The binder covers a surface made of helix, the edge of a beta sheet and neighboring loops on a BolA family transcriptional regulator from Pseudomonadota. All structures and effects described here come from computer prediction, and none is measured.

Target: MSTPVIADMRSALESALAPRSLEIIDDSARHVGHTGARGGGHFRVTLVAEAFRGRSQLERHRLVYAALAPLMSGAVHAVNIIARAPDESV

Starting design, a 91-residue minibinder: GDYERIKKKVIELLEEVAEELGLDEEQVKWFRELLERFSKADDPEDLEEALINLLFQLLNIVEKSDDPDKKEILDEIYELLEEVDKAGQQD

The binder faces the target with its second, third and fourth helices. Each variant makes replacements in the parent, meaning the best design so far, and is judged against it.

The first variant combines Glu26 to Arg, Glu49 to Asn, Ile52 to Glu and Glu82 to Lys, for a large predicted loss. The model cannot place it reliably. In the parent, Glu49 forms a salt bridge with target Arg84, and Ile52 rests on target Gln57 and His61. Burying a charge at 52 could be costly, but the four effects cannot be separated.

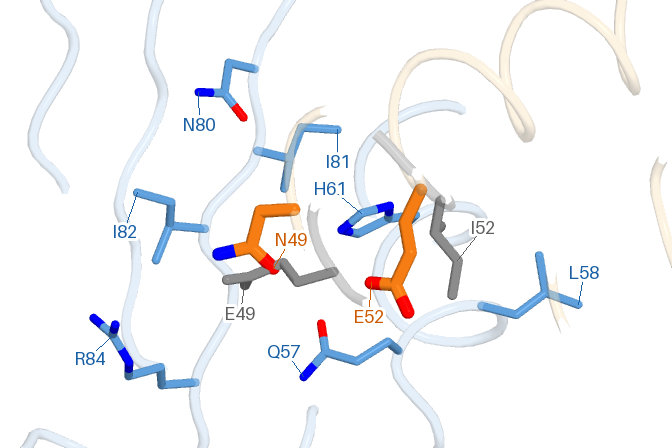
Glu49 to Asn and Ile52 to Glu near target Gln57, His61 and Arg84, with old side chains gray, new ones orange and target residues blue. In every panel, a dashed line is a polar contact in that particular model; the text follows the consensus of the predictions, so the two can differ.

Glu49 to Lys with Asn60 to Ser is predicted to be strongly deleterious, again leaving the pose uncertain. Lysine may be repelled by target Arg84, while serine shortens a side chain that only grazes target Met72 and His77.

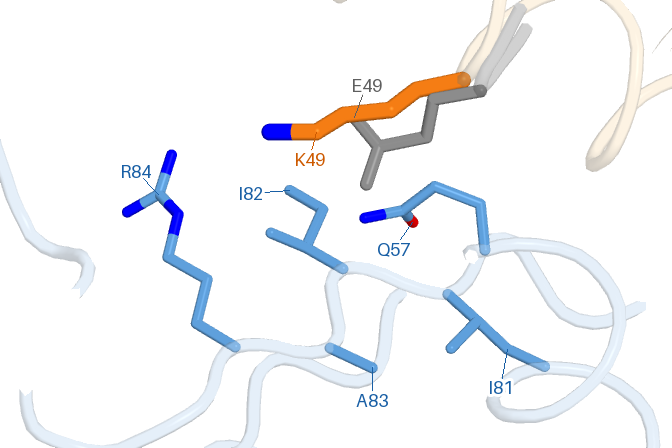
Glu49 to Lys beside target Ile82 and Arg84.

Val28 to Leu plus Tyr78 to Glu gives a predicted gain and becomes the parent. Neither old residue has a lasting target contact, nor does Leu28. Glu78, on the fourth helix, makes a new salt bridge with target Arg62, the likeliest explanation.

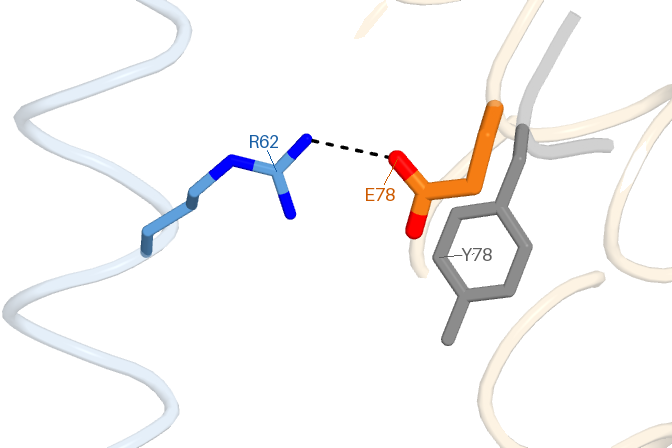
Tyr78 to Glu opposite target Arg62.

With Glu26 to Ser, Gln27 to His, Trp30 to Phe and Phe56 to Met, the design is more likely to bind, by the model, and all four carry forward. On the second helix, Ser26 hydrogen bonds to target His42, which glutamate only brushed. His27 stacks against and hydrogen bonds to target His77, where glutamine had no stable partner.

Phe30 keeps tryptophan's contacts with target His42 and Ala78 and adds Val79 and Asn80, suggesting that the smaller ring fits the sheet better. Met56 gives up target Leu58 but retains His61, Arg62 and Tyr65. Binder Asp24 and Gln57 also gain hydrogen bonds to target His77. No one replacement can claim the credit.

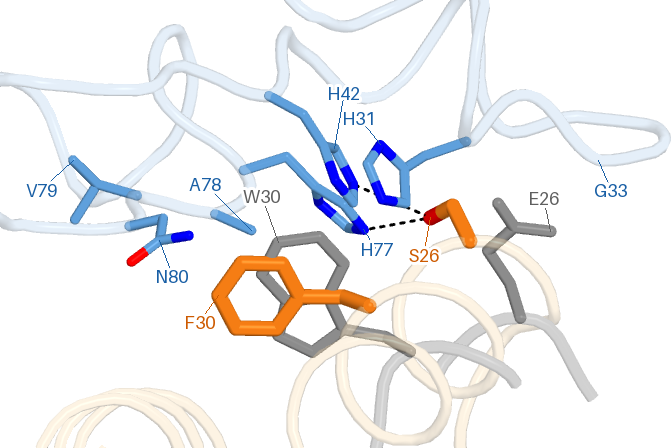
Trp30 to Phe and Glu26 to Ser near target His42, Ala78, Val79 and Asn80.

Ile52 to Tyr and Asn53 to Ser bring a large predicted loss, with no dependable pose. These third-helix positions are central: Ile52 fits against target Gln57, Leu58 and His61, and Asn53 hydrogen bonds to target Asn80 and the Ile81 backbone. Tyrosine may be too bulky, or serine too short.

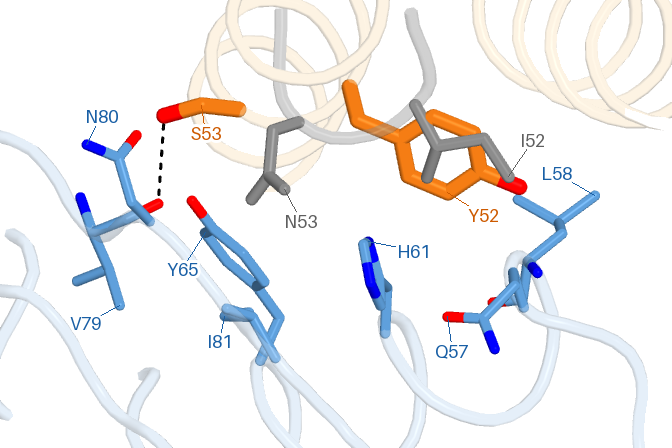
Asn53 to Ser and Ile52 to Tyr among target Leu58, His61, Asn80 and Ile81.

Glu33 to Asp together with Asn53 to Gln is predicted to be deleterious. The shorter Asp33 loses a salt bridge to target Arg30 and a hydrogen bond to target His31. Gln53 still bonds to the target Ile81 backbone, but no longer to Asn80. Length seems to matter even when the functional group stays the same.

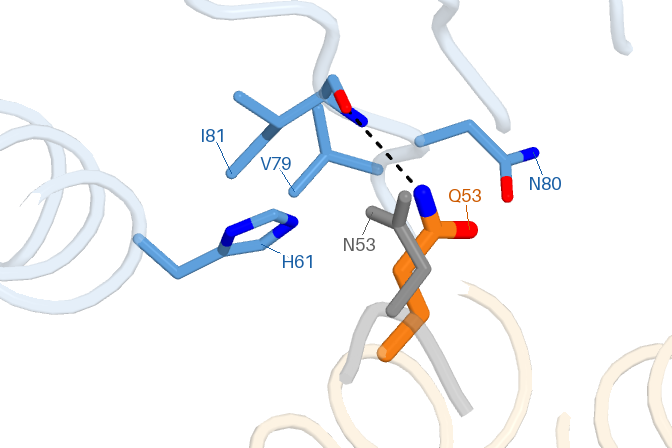
Asn53 to Gln beside target Asn80 and Ile81.

A variant carrying His27 to Gln, Lys29 to Glu, Glu48 to Val and Glu49 to Arg is less likely to bind, by the model. Positions 27, 29 and 48 let go of target His77, His31 and Gln57, respectively. Arg49 still leans on target Ile82 but cannot form the salt bridge to Arg84. The cost may be shared among them.

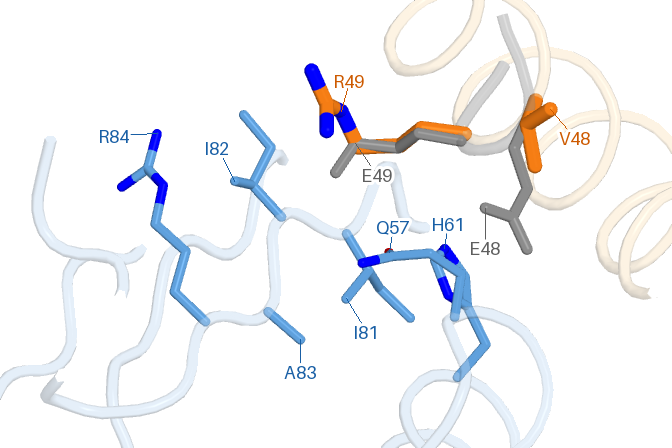
Glu49 to Arg and Glu48 to Val near target Gln57, Ile82 and Arg84.

Asp24 to Phe with Glu78 to Gln yields a predicted loss. Phenylalanine in the loop cannot supply aspartate's hydrogen bond to target His77, and binder Ser26 and His27 lose their hydrogen bonds too. Gln78 still reaches target Arg62, but without the attraction of opposite charges.

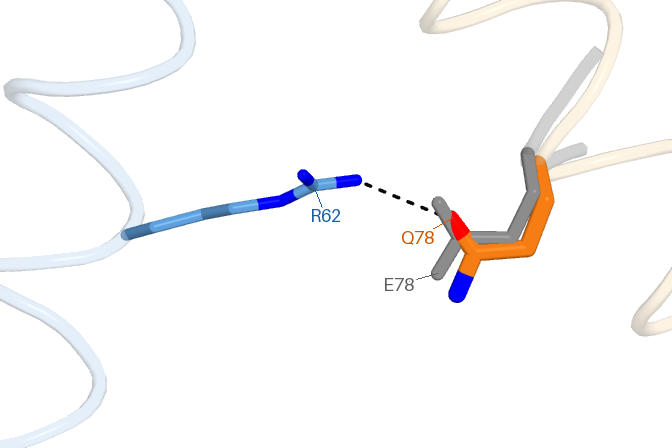
Glu78 to Gln facing target Arg62.

Ile52 to Leu and Lys64 to Gln are predicted to be beneficial together, making this the new parent. Leu52 touches the same target residues as isoleucine, and Gln64 preserves lysine's hydrogen bond to the target Met72 backbone. Binder Asn60 gains a bond to that backbone, while Ser26 loses its bond to target His42. Leucine may sit more comfortably in the helix, but the contacts offer no clear explanation.

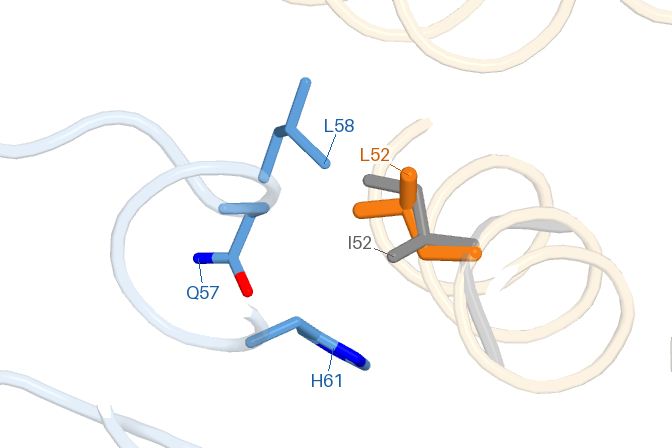
Ile52 to Leu against target Gln57, Leu58 and His61.

Leu52 to His plus Asp85 to Glu produces a large predicted loss, and the model finds no convincing placement. Histidine puts a polar ring where an aliphatic side chain fits. Glutamate may overshoot the position from which Asp85 hydrogen bonds to target Ser56 and touches Leu58.

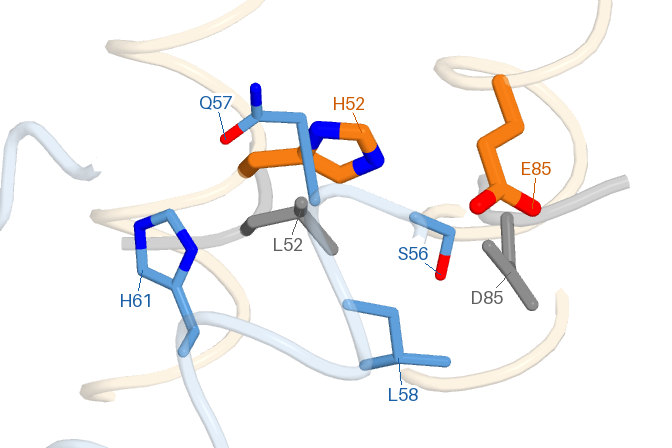
Leu52 to His and Asp85 to Glu near target Ser56, Leu58 and His61.

Combining Phe30 to Leu, Glu49 to Ala, Gln64 to Met and Leu81 to Glu makes binding far less likely, by the model. No reliable pose emerges. The variant removes the ring on the target's sheet, the acid facing its Arg84 and the amide bonding to its Met72, and puts a charge beside its Leu58. Any of these could contribute.

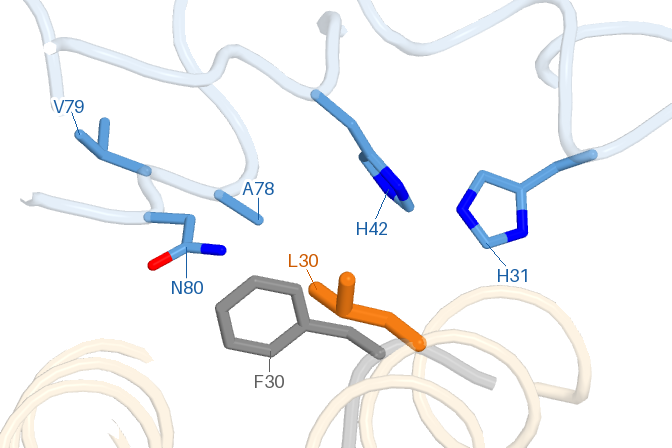
Phe30 to Leu over target His42, Ala78, Val79 and Asn80.

Asn60 to Asp with Leu81 to Thr is predicted to be strongly deleterious. Asn60 lies against target Tyr65 and Met72 and donates a hydrogen bond to the Met72 backbone. Aspartate cannot donate that bond and scarcely reaches either residue. Thr81 still meets target Leu58, though with less nonpolar surface to offer.

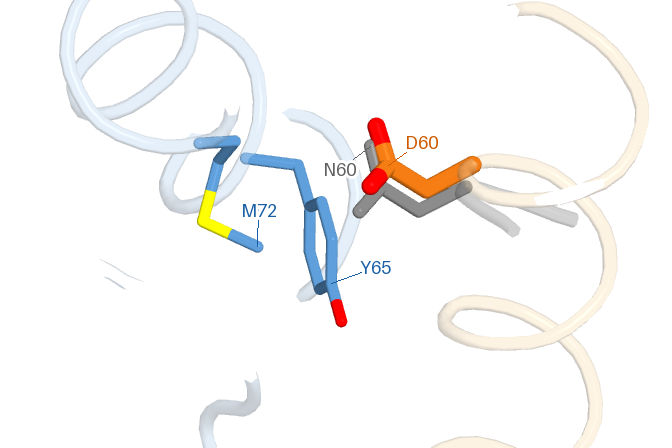
Asn60 to Asp beside target Tyr65 and Met72.

For Asn53 to Asp and Gln57 to His, the result is a large predicted loss. Asp53 actually adds hydrogen bonds to target His61 and Asn80. His57, however, keeps only its contact with target Ala78, dropping the bonds to Tyr65 and the backbone of His77 and Val79. Losing this network is a plausible cause, although burying an acid at 53 may also hurt.

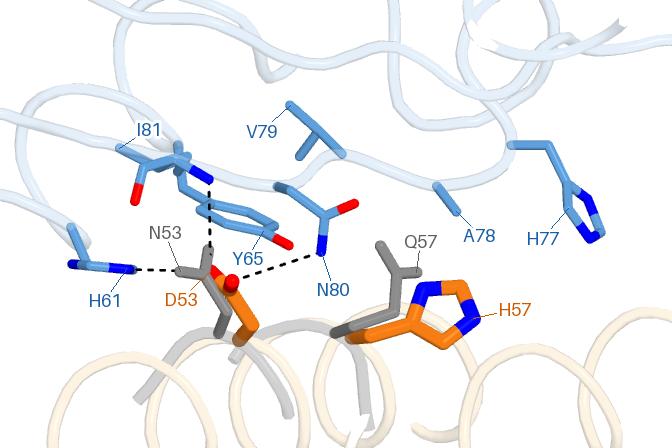
Asn53 to Asp and Gln57 to His among target His61, Tyr65, His77, Val79 and Asn80.

Glu48 to Thr and Glu63 to Lys are predicted to be neutral, so the parent stays. Thr48 largely withdraws from target Gln57, and position 63 has no regular partner either way. A few contacts appear elsewhere, including a salt bridge from binder Glu82 to target Arg62, without a net benefit.

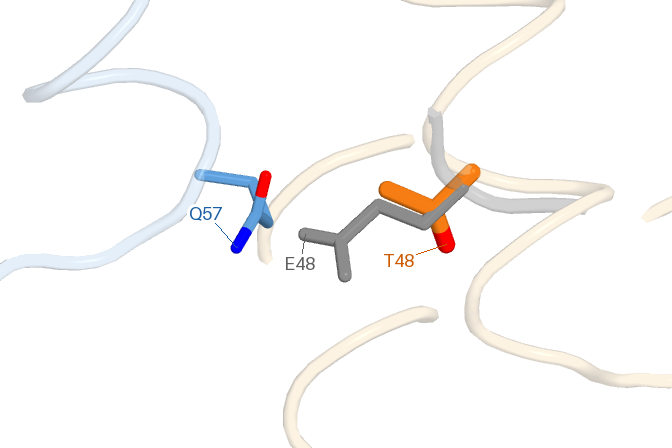
Edge-on or in contact, target Gln57 is drawn with the Glu48 to Thr replacement.

With Asp24 to Lys and Leu59 to Val, the model rates binding as much less likely. Lys24 loses the hydrogen bond to target His77, and Val59 loses a faint contact with target Arg62. Binder Phe30, Gln57 and Asn60 each shed a contact as well. Valine is a poor helix former, so it may disturb the third helix.

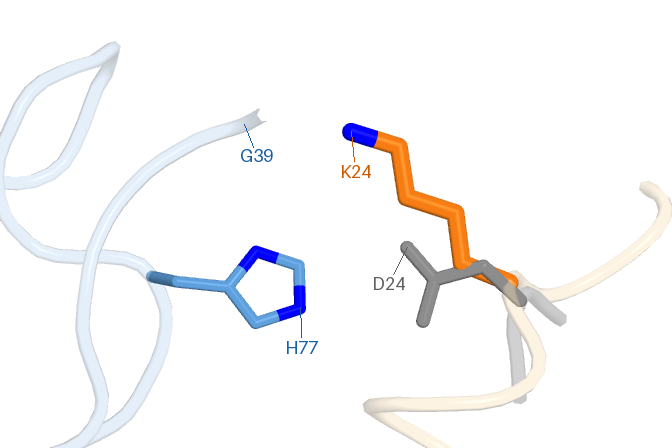
Asp24 to Lys near target Gly39 and His77.

Leu59 to Ile plus Asn60 to Arg gives a large predicted loss. Ile59 no longer touches target Arg62. Arg60 keeps asparagine's contacts and adds bonds to the target backbone at Val76 and His77, but binder His27 and Gln57 lose hydrogen bonds in the same area. Arginine may be displacing better-placed partners.

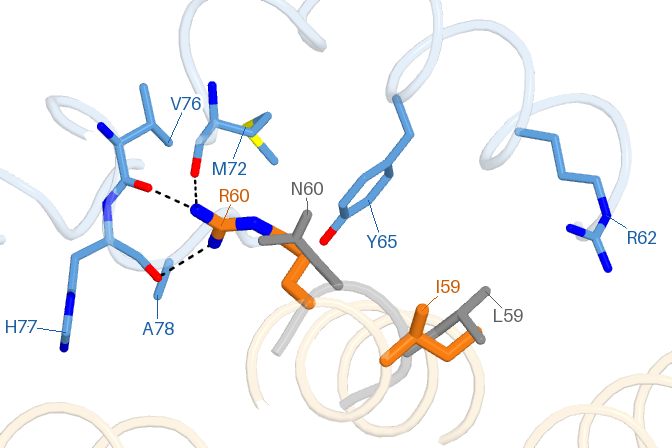
Asn60 to Arg and Leu59 to Ile near target Arg62, Tyr65, Met72 and His77.

Lys29 to Arg with Glu49 to Asn leaves predicted binding about the same, and the parent is retained. Arg29 swaps contact with target His31 for a bond to the Val32 backbone. Asn49 trades the salt bridge with target Arg84 for a bond to the Ile81 backbone. That salt bridge thus appears dispensable here, so Asn49 may not be what undid the first variant.

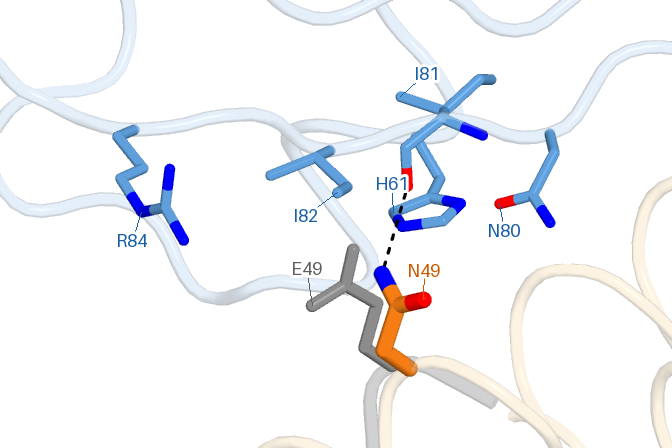
Glu49 to Asn near target Ile81, Ile82 and Arg84.

The best design carries Ser26, His27, Leu28, Phe30, Leu52, Met56, Gln64 and Glu78. By the model, it is far more likely to bind than the starting design, and its interface is predicted with confidence.

Final design: GDYERIKKKVIELLEEVAEELGLDESHLKFFRELLERFSKADDPEDLEEALLNLLMQLLNIVEQSDDPDKKEILDEIEELLEEVDKAGQQD

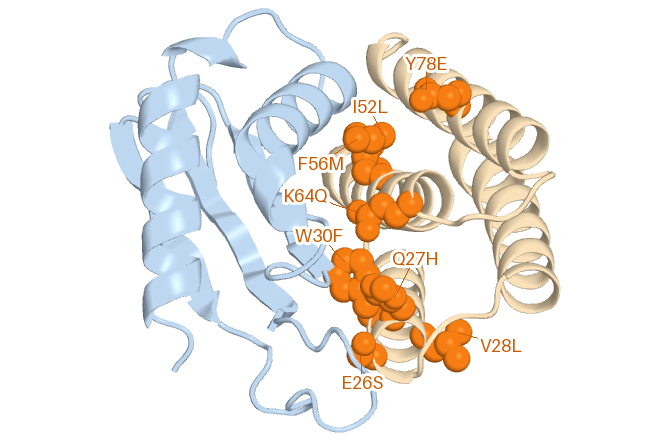
The final complex, with the target pale blue, the binder pale orange and side chains that differ from the start as orange spheres.

Because the replacements come in groups, the preferences at single positions are inferences. The predictions favor a third helix with aliphatic Leu52 and flexible Met56 against the target helix around His61. They also favor neutral amides at binder positions 53, 57, 60 and 64, which bond to the target's exposed backbone from Met72 to Ile81.

Around that center, the favored design has Phe30 on the target's sheet, Asp24 and His27 at its His77, Glu78 opposite its Arg62, and Leu81 and Asp85 by its Leu58. Binder positions 48 and 63 look tolerant, and 49 accepts Glu or Asn. The predictions argue against charges or rings at 52, positive residues at 49, beta-branched residues at 59, and giving up Asp24 or the central amides, even for residues that add hydrogen bonds of their own.